Client: How does a nanobody grip a surface where exposed leucines and a cysteine-rich loop sit among acidic side chains? My target is a bacterial 2Fe-2S ferredoxin.

Target: MAKVTYITPSGNEVVVEDAIGNLMEIAREYDVEGIEGACSGCCSCATCHVRVKAEWLDKTGRATEAEQDLIDLESGTDERSRLSCQIEMSDELDGLVVEVAPF

Starting nanobody: QVQLQESGGGLVQAGGSLRLSCAASGTTLRYLPVGWYRQAPGKERELVAGILSDDRTRYADSVKSRFTISRDNAKNTVYLQMNSLKPEDTAVYYCAAWEVSPPLRSYWGQGTQVTVSS

Consultant: It must cover the greasy parts without stranding charges away from water. Every structure and binding effect here is computed by a predictive model, not measured. Each round is compared with the parent, the best design so far. Residues belong to the nanobody unless we say target.

Client: Take p.Val34Pro in CDR1, where valine grazes target Leu73.

Consultant: The modelled interaction gets far weaker, and no reliable pose emerges. Proline probably distorts the backbone supporting the binding face.

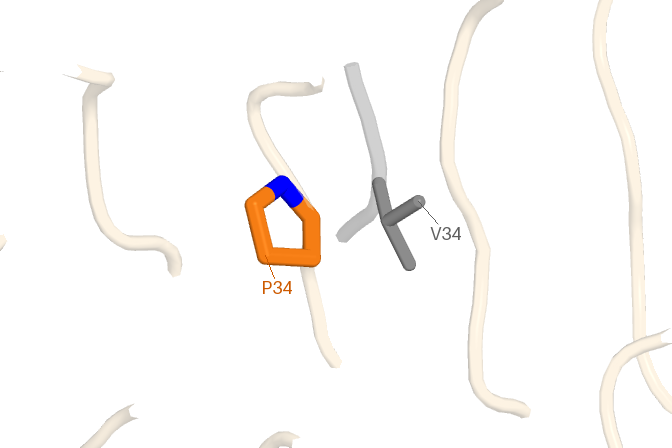
The p.Val34Pro swap, with old side chain gray and new orange; target residues, blue in close-ups, are too distant to appear. Each close-up shows one of several predicted models, with close polar atoms joined by dashes; only those that persist from model to model count as bonds in the text.

Client: And p.Asp54Glu in CDR2? Aspartate has no lasting target contact.

Consultant: Predicted binding is about unchanged, so the parent stays. Glutamate only brushes target Ala38, while Val100 gains contact with target Cys43.

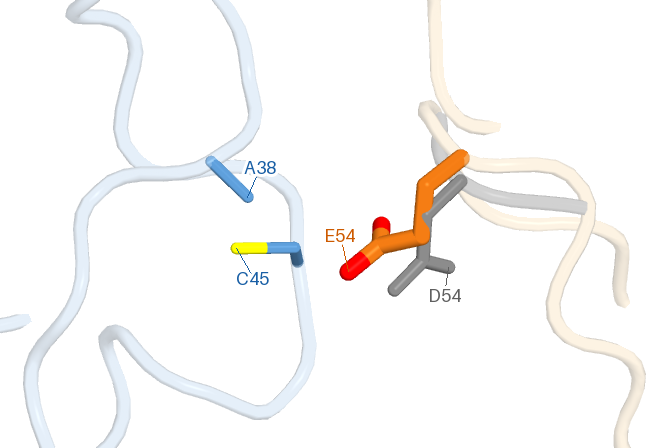
The p.Asp54Glu swap with target Ala38 and Cys45.

Client: What about p.Ser106Ile in CDR3, where serine skims target Ala66?

Consultant: It is predicted to be tolerated, without benefit, and is not kept. Isoleucine rests against that alanine, but Tyr37 and Trp108 lose contact with target Asp69, perhaps cancelling the gains.

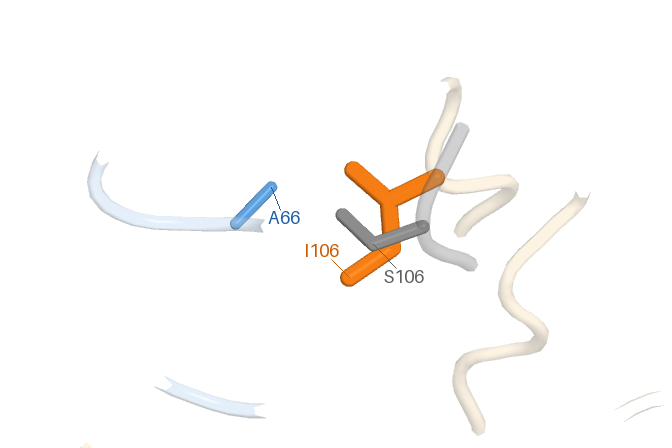
The p.Ser106Ile swap beside target Ala66.

Client: Next, p.Val34Thr with p.Leu104Arg. Valine grazes target Leu73; the CDR3 leucine lies against target Ala66, Glu67 and Gln86.

Consultant: This is far less likely to bind, by the model, and is dropped. With no trustworthy pose, the cause is uncertain, though arginine may fit poorly in leucine's place.

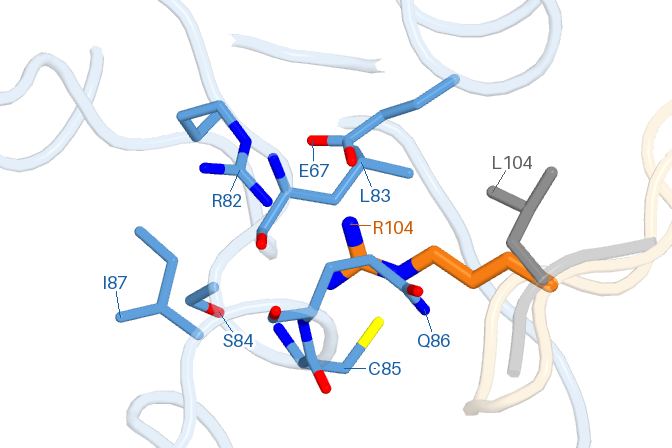
The p.Leu104Arg swap overlaid on the parent's pose, near target Glu67, Leu83 and Gln86.

Client: How about p.Leu52Phe with p.Arg58Asn in CDR2? Leucine touches target Ala46; arginine hydrogen-bonds to target Leu73's backbone and meets target Glu74 and Ser75.

Consultant: The modelled interaction gets stronger, making this the parent. Phenylalanine spreads across target Ser44, Cys45, Leu73 and Glu74, asparagine keeps the hydrogen bond, and Arg56 gains a salt bridge to target Glu74. Broader packing and charge pairing plausibly help, but neither swap can take sole credit.

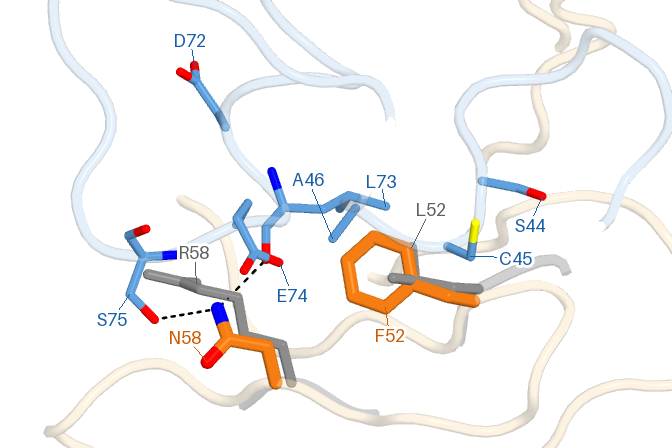
The p.Leu52Phe and p.Arg58Asn swaps with target Ser44, Cys45, Leu73 and Glu74.

Client: Then p.Ser101Leu with p.Leu104Val in CDR3? Serine just reaches target Gln86; leucine contacts target Ala66, Glu67 and Gln86.

Consultant: Together they are predicted to strengthen binding, and both carry forward. Valine keeps leucine's partners, and both new residues hydrogen-bond through their backbones to target Gln86, while Val100 loses that bond. The loop may simply seat better.

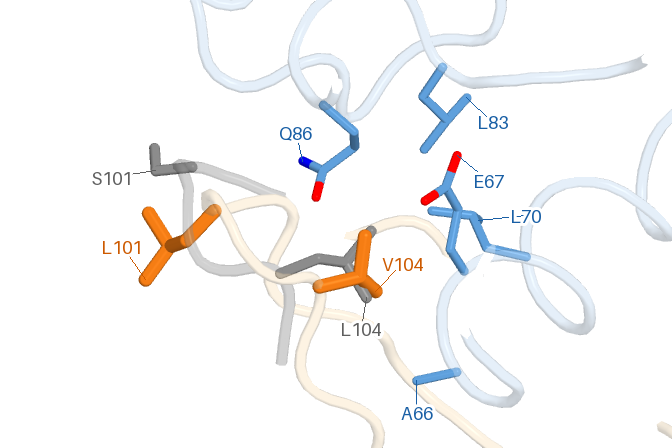
The p.Ser101Leu and p.Leu104Val swaps with target Ala66, Glu67 and Gln86.

Client: Consider p.Trp98Tyr with p.Pro103Ser, also CDR3. Tryptophan hydrogen-bonds to target Ala66's backbone and covers target Asp69, Leu70 and Leu73; proline grazes target Gln86.

Consultant: Modelled binding holds about level, so the parent stands. Tyrosine covers the same patch without the hydrogen bond, serine stays peripheral, and nearby contacts reshuffle. Aromatic coverage may matter more than that bond.

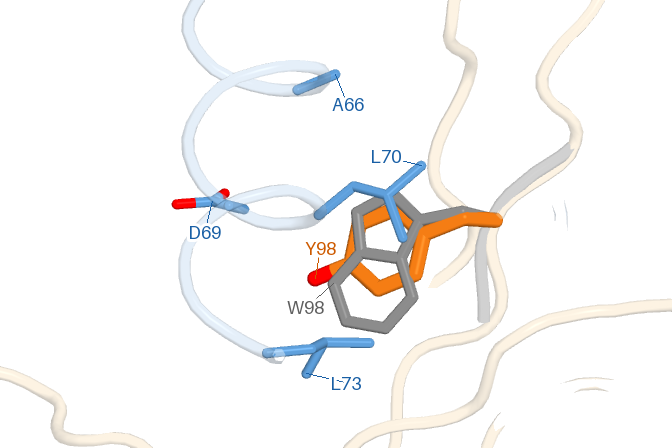
The p.Trp98Tyr swap with target Ala66, Asp69, Leu70 and Leu73.

Client: And p.Val34Lys with p.Pro102Ser? Valine skims target Leu73, and the CDR3 proline skims target Cys85 and Gln86.

Consultant: The pair is predicted to be tolerated but no better, and is left behind. Both contacts remain faint. Position 34 evidently need not be valine, which fits a backbone problem with proline there.

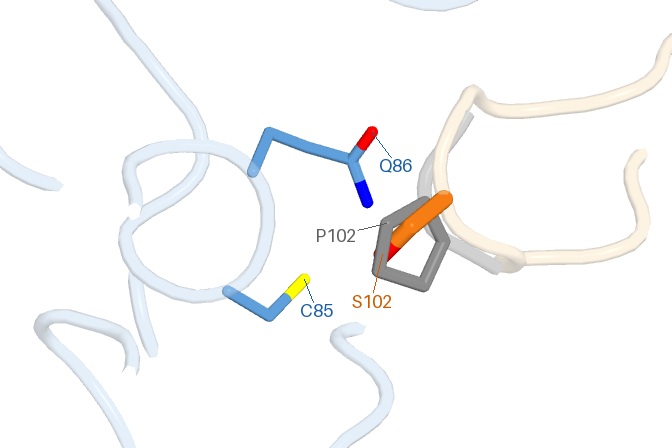
The p.Pro102Ser swap near target Cys85 and Gln86.

Client: What of p.Asp54Tyr with p.Asn58Lys? Aspartate now brushes target Cys45; asparagine bonds to target Leu73's backbone.

Consultant: They are predicted to weaken binding greatly, so neither stays. Tyrosine finds no steady partner. Lysine shifts to target Glu74 and Phe103, and Arg56 loses its salt bridge, suggesting that added positive charge can disrupt an existing pairing.

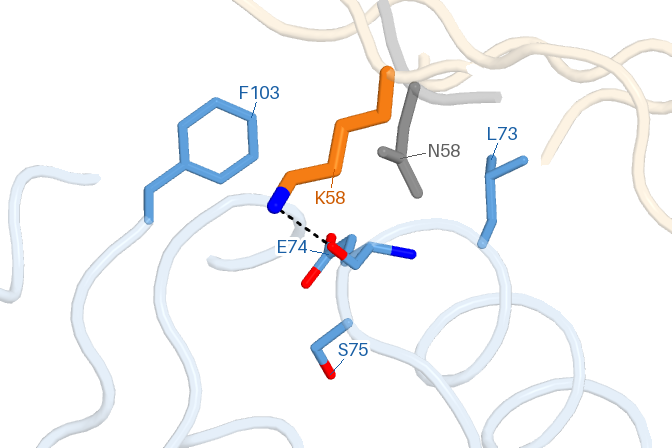
The p.Asn58Lys swap with target Leu73, Glu74 and Phe103.

Client: Now p.Asn58Glu with p.Val104Ala. Asparagine has that same bond; valine sits against target Ala66, Glu67 and Gln86.

Consultant: The modelled interaction gets much weaker, and the parent remains. Glutamate lands near target Glu74, while alanine keeps the backbone bond but packs only against target Glu67. Repulsion and lost packing could both contribute.

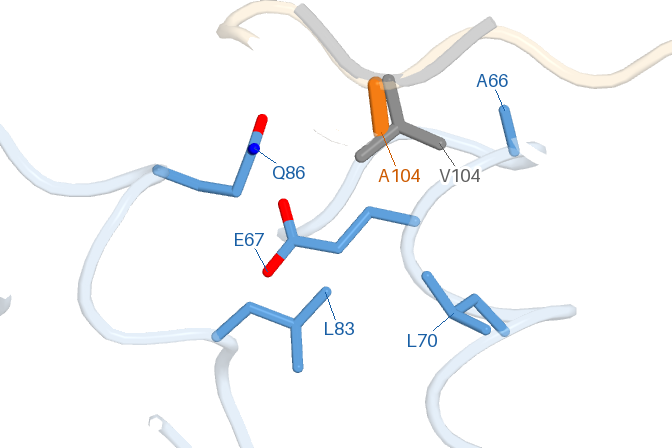
The p.Val104Ala swap with target Ala66, Glu67 and Gln86.

Client: What does p.Pro102Arg do? Proline lightly touches target Cys85 and Gln86.

Consultant: This swap is predicted to be advantageous and joins the parent. Arginine forms salt bridges with target Glu25 and Glu88. Its length and charge probably engage acids that neither proline nor serine could.

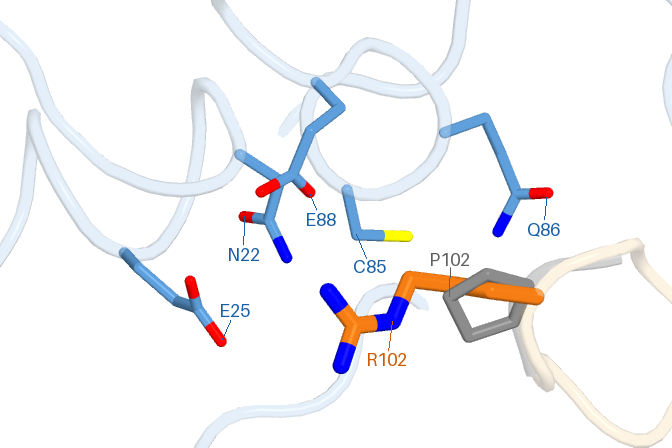
The p.Pro102Arg swap with target Glu25, Gln86 and Glu88.

Client: And p.Arg56Asn with p.Pro103Gln? The CDR2 arginine pairs with target Glu74 and bonds to target Cys45's backbone; proline grazes target Gln86.

Consultant: That variant is less likely to bind, by the model, and is set aside. Asparagine merely brushes target Ala46, glutamine remains marginal, and Arg102 loses target Glu88. The missing salt bridges are a likely cause.

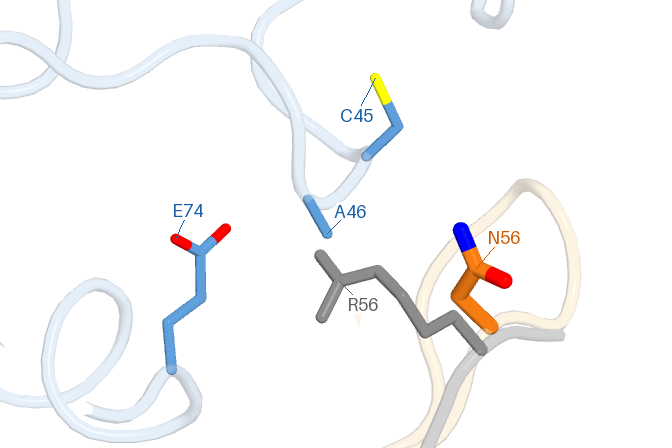
The p.Arg56Asn swap with target Cys45, Ala46 and Glu74.

Client: How about p.Pro33Gly in CDR1? Proline nestles against target Ser44 and Leu70.

Consultant: Predicted binding weakens sharply, so proline stays. Glycine scarcely reaches target Leu70 and Leu73. Removing the ring probably costs both packing and loop rigidity.

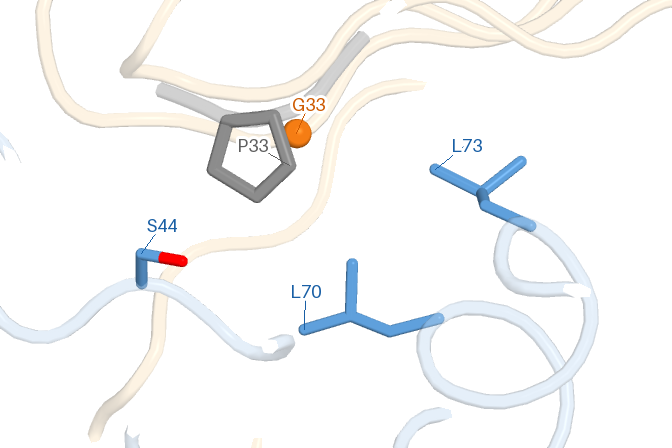
The p.Pro33Gly swap with target Ser44, Leu70 and Leu73.

Client: Next, p.Phe52Leu with p.Val104Leu. Phenylalanine covers target Cys45, Leu73 and Glu74; valine meets target Ala66, Glu67 and Gln86.

Consultant: Restoring these leucines is predicted to be very damaging, and the parent holds. Leu52 trades target Glu74 for target Ala46, and Leu104 loses both packing and hydrogen bonding to target Gln86. Shape seems to count beyond greasiness, though the two effects cannot be separated.

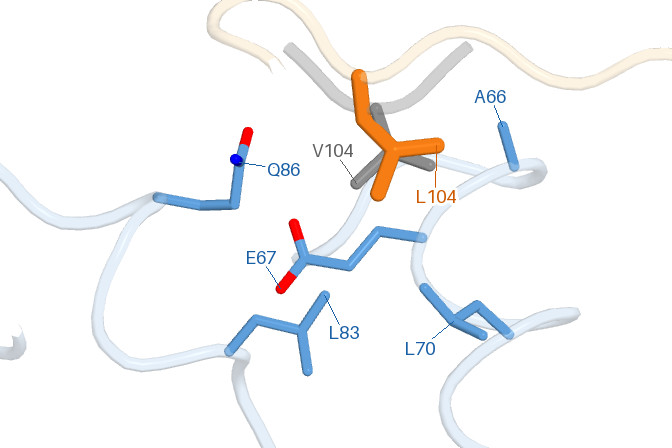
The p.Val104Leu swap with target Ala66, Glu67 and Gln86.

Client: Then p.Gly35Glu in CDR1, where glycine just meets target Leu73?

Consultant: Binding becomes far less likely, by the model, so glycine remains. No dependable pose results. A larger, charged group probably suits neither the tight space nor the leucine and acids nearby.

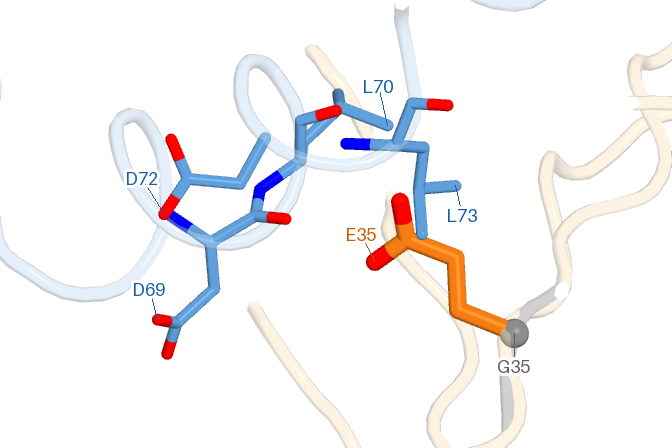
The p.Gly35Glu swap overlaid on the parent's pose, near target Asp69, Leu70, Asp72 and Leu73.

Client: What about p.Arg56Val with p.Val104Glu? Arginine holds target Cys45 and Glu74; valine touches target Ala66, Glu67 and Gln86.

Consultant: The modelled interaction gets far weaker, and both are discarded. There is no convincing pose to read, but losing a salt bridge and placing an acid near target Glu67 could each hurt.

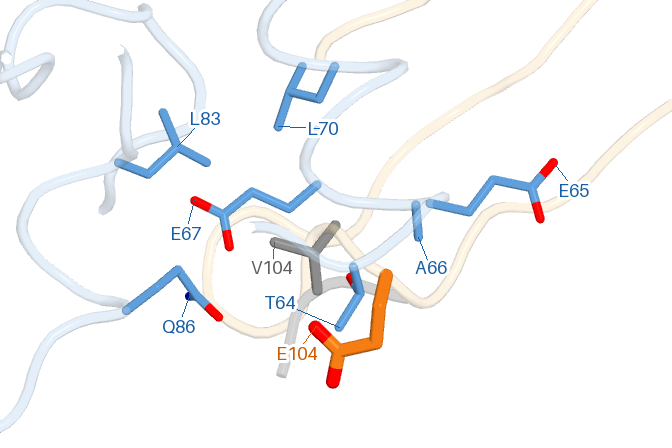
The p.Val104Glu swap overlaid on the parent's pose, near target Glu65, Glu67 and Gln86.

Client: And p.Phe52Gly with p.Arg102Pro? Phenylalanine lies across target Cys45, Leu73 and Glu74; arginine pairs with target Glu25 and Glu88.

Consultant: They are predicted to weaken binding severely and are not adopted. Glycine makes no lasting contact, proline only skims target Cys85 and Gln86, and Arg56 loses target Glu74. Lost packing and charge pairing probably add up.

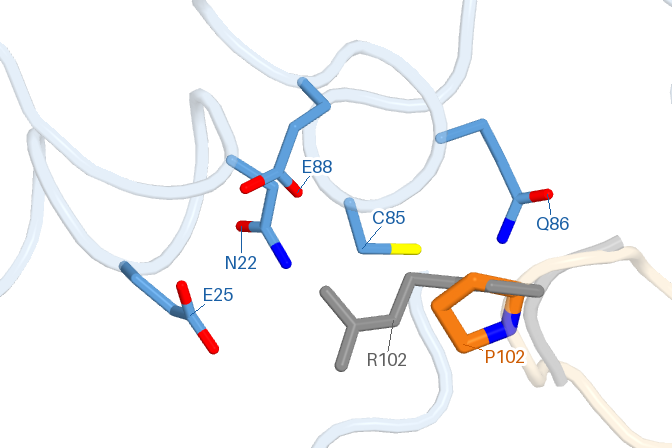
The p.Arg102Pro swap with target Glu25, Cys85, Gln86 and Glu88.

Client: Which design comes out best?

Consultant: The one carrying p.Leu52Phe, p.Arg58Asn, p.Ser101Leu, p.Leu104Val and p.Pro102Arg. Its modelled interaction is far stronger than the starting design's, with a confidently predicted interface.

Final nanobody: QVQLQESGGGLVQAGGSLRLSCAASGTTLRYLPVGWYRQAPGKERELVAGIFSDDRTNYADSVKSRFTISRDNAKNTVYLQMNSLKPEDTAVYYCAAWEVLRPVRSYWGQGTQVTVSS

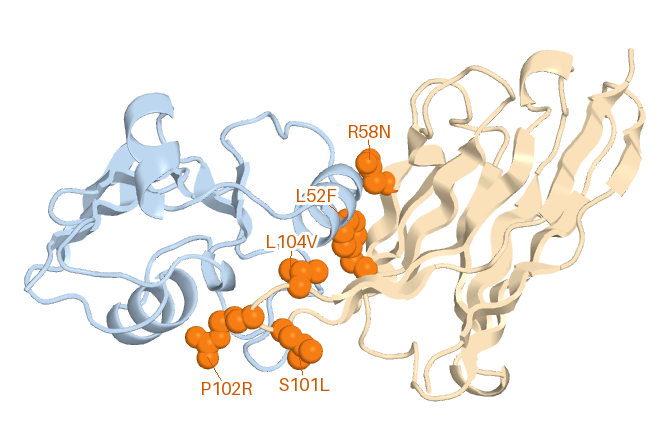
The final complex, target pale blue and nanobody pale orange, with side chains that differ from the start as orange spheres.

Client: So what does this target want?

Consultant: The predictions favor rings over the patch around target Leu70 and Leu73: Pro33, Phe52 and an aromatic residue at 98, supported by framework Tyr37 and Leu47. Around that patch they favor arginines within reach of acids: Arg56 for target Glu74, Arg102 for target Glu25 and Glu88, and the unvaried framework Arg45 for target Glu65 and Asp69.

They also favor neutral Asn58 and compact, branched Val104, whose backbone joins Leu101's in bonding to target Gln86, although that evidence comes from paired swaps. They disfavor proline at 34, glycine at 33 and glutamate at 35. Paired swaps also argue against shrinking Phe52, replacing Arg56, lysine at 58, arginine at 104, or an acid at 58 or 104. Even on this acidic surface, positive charge is predicted to help only where it fits.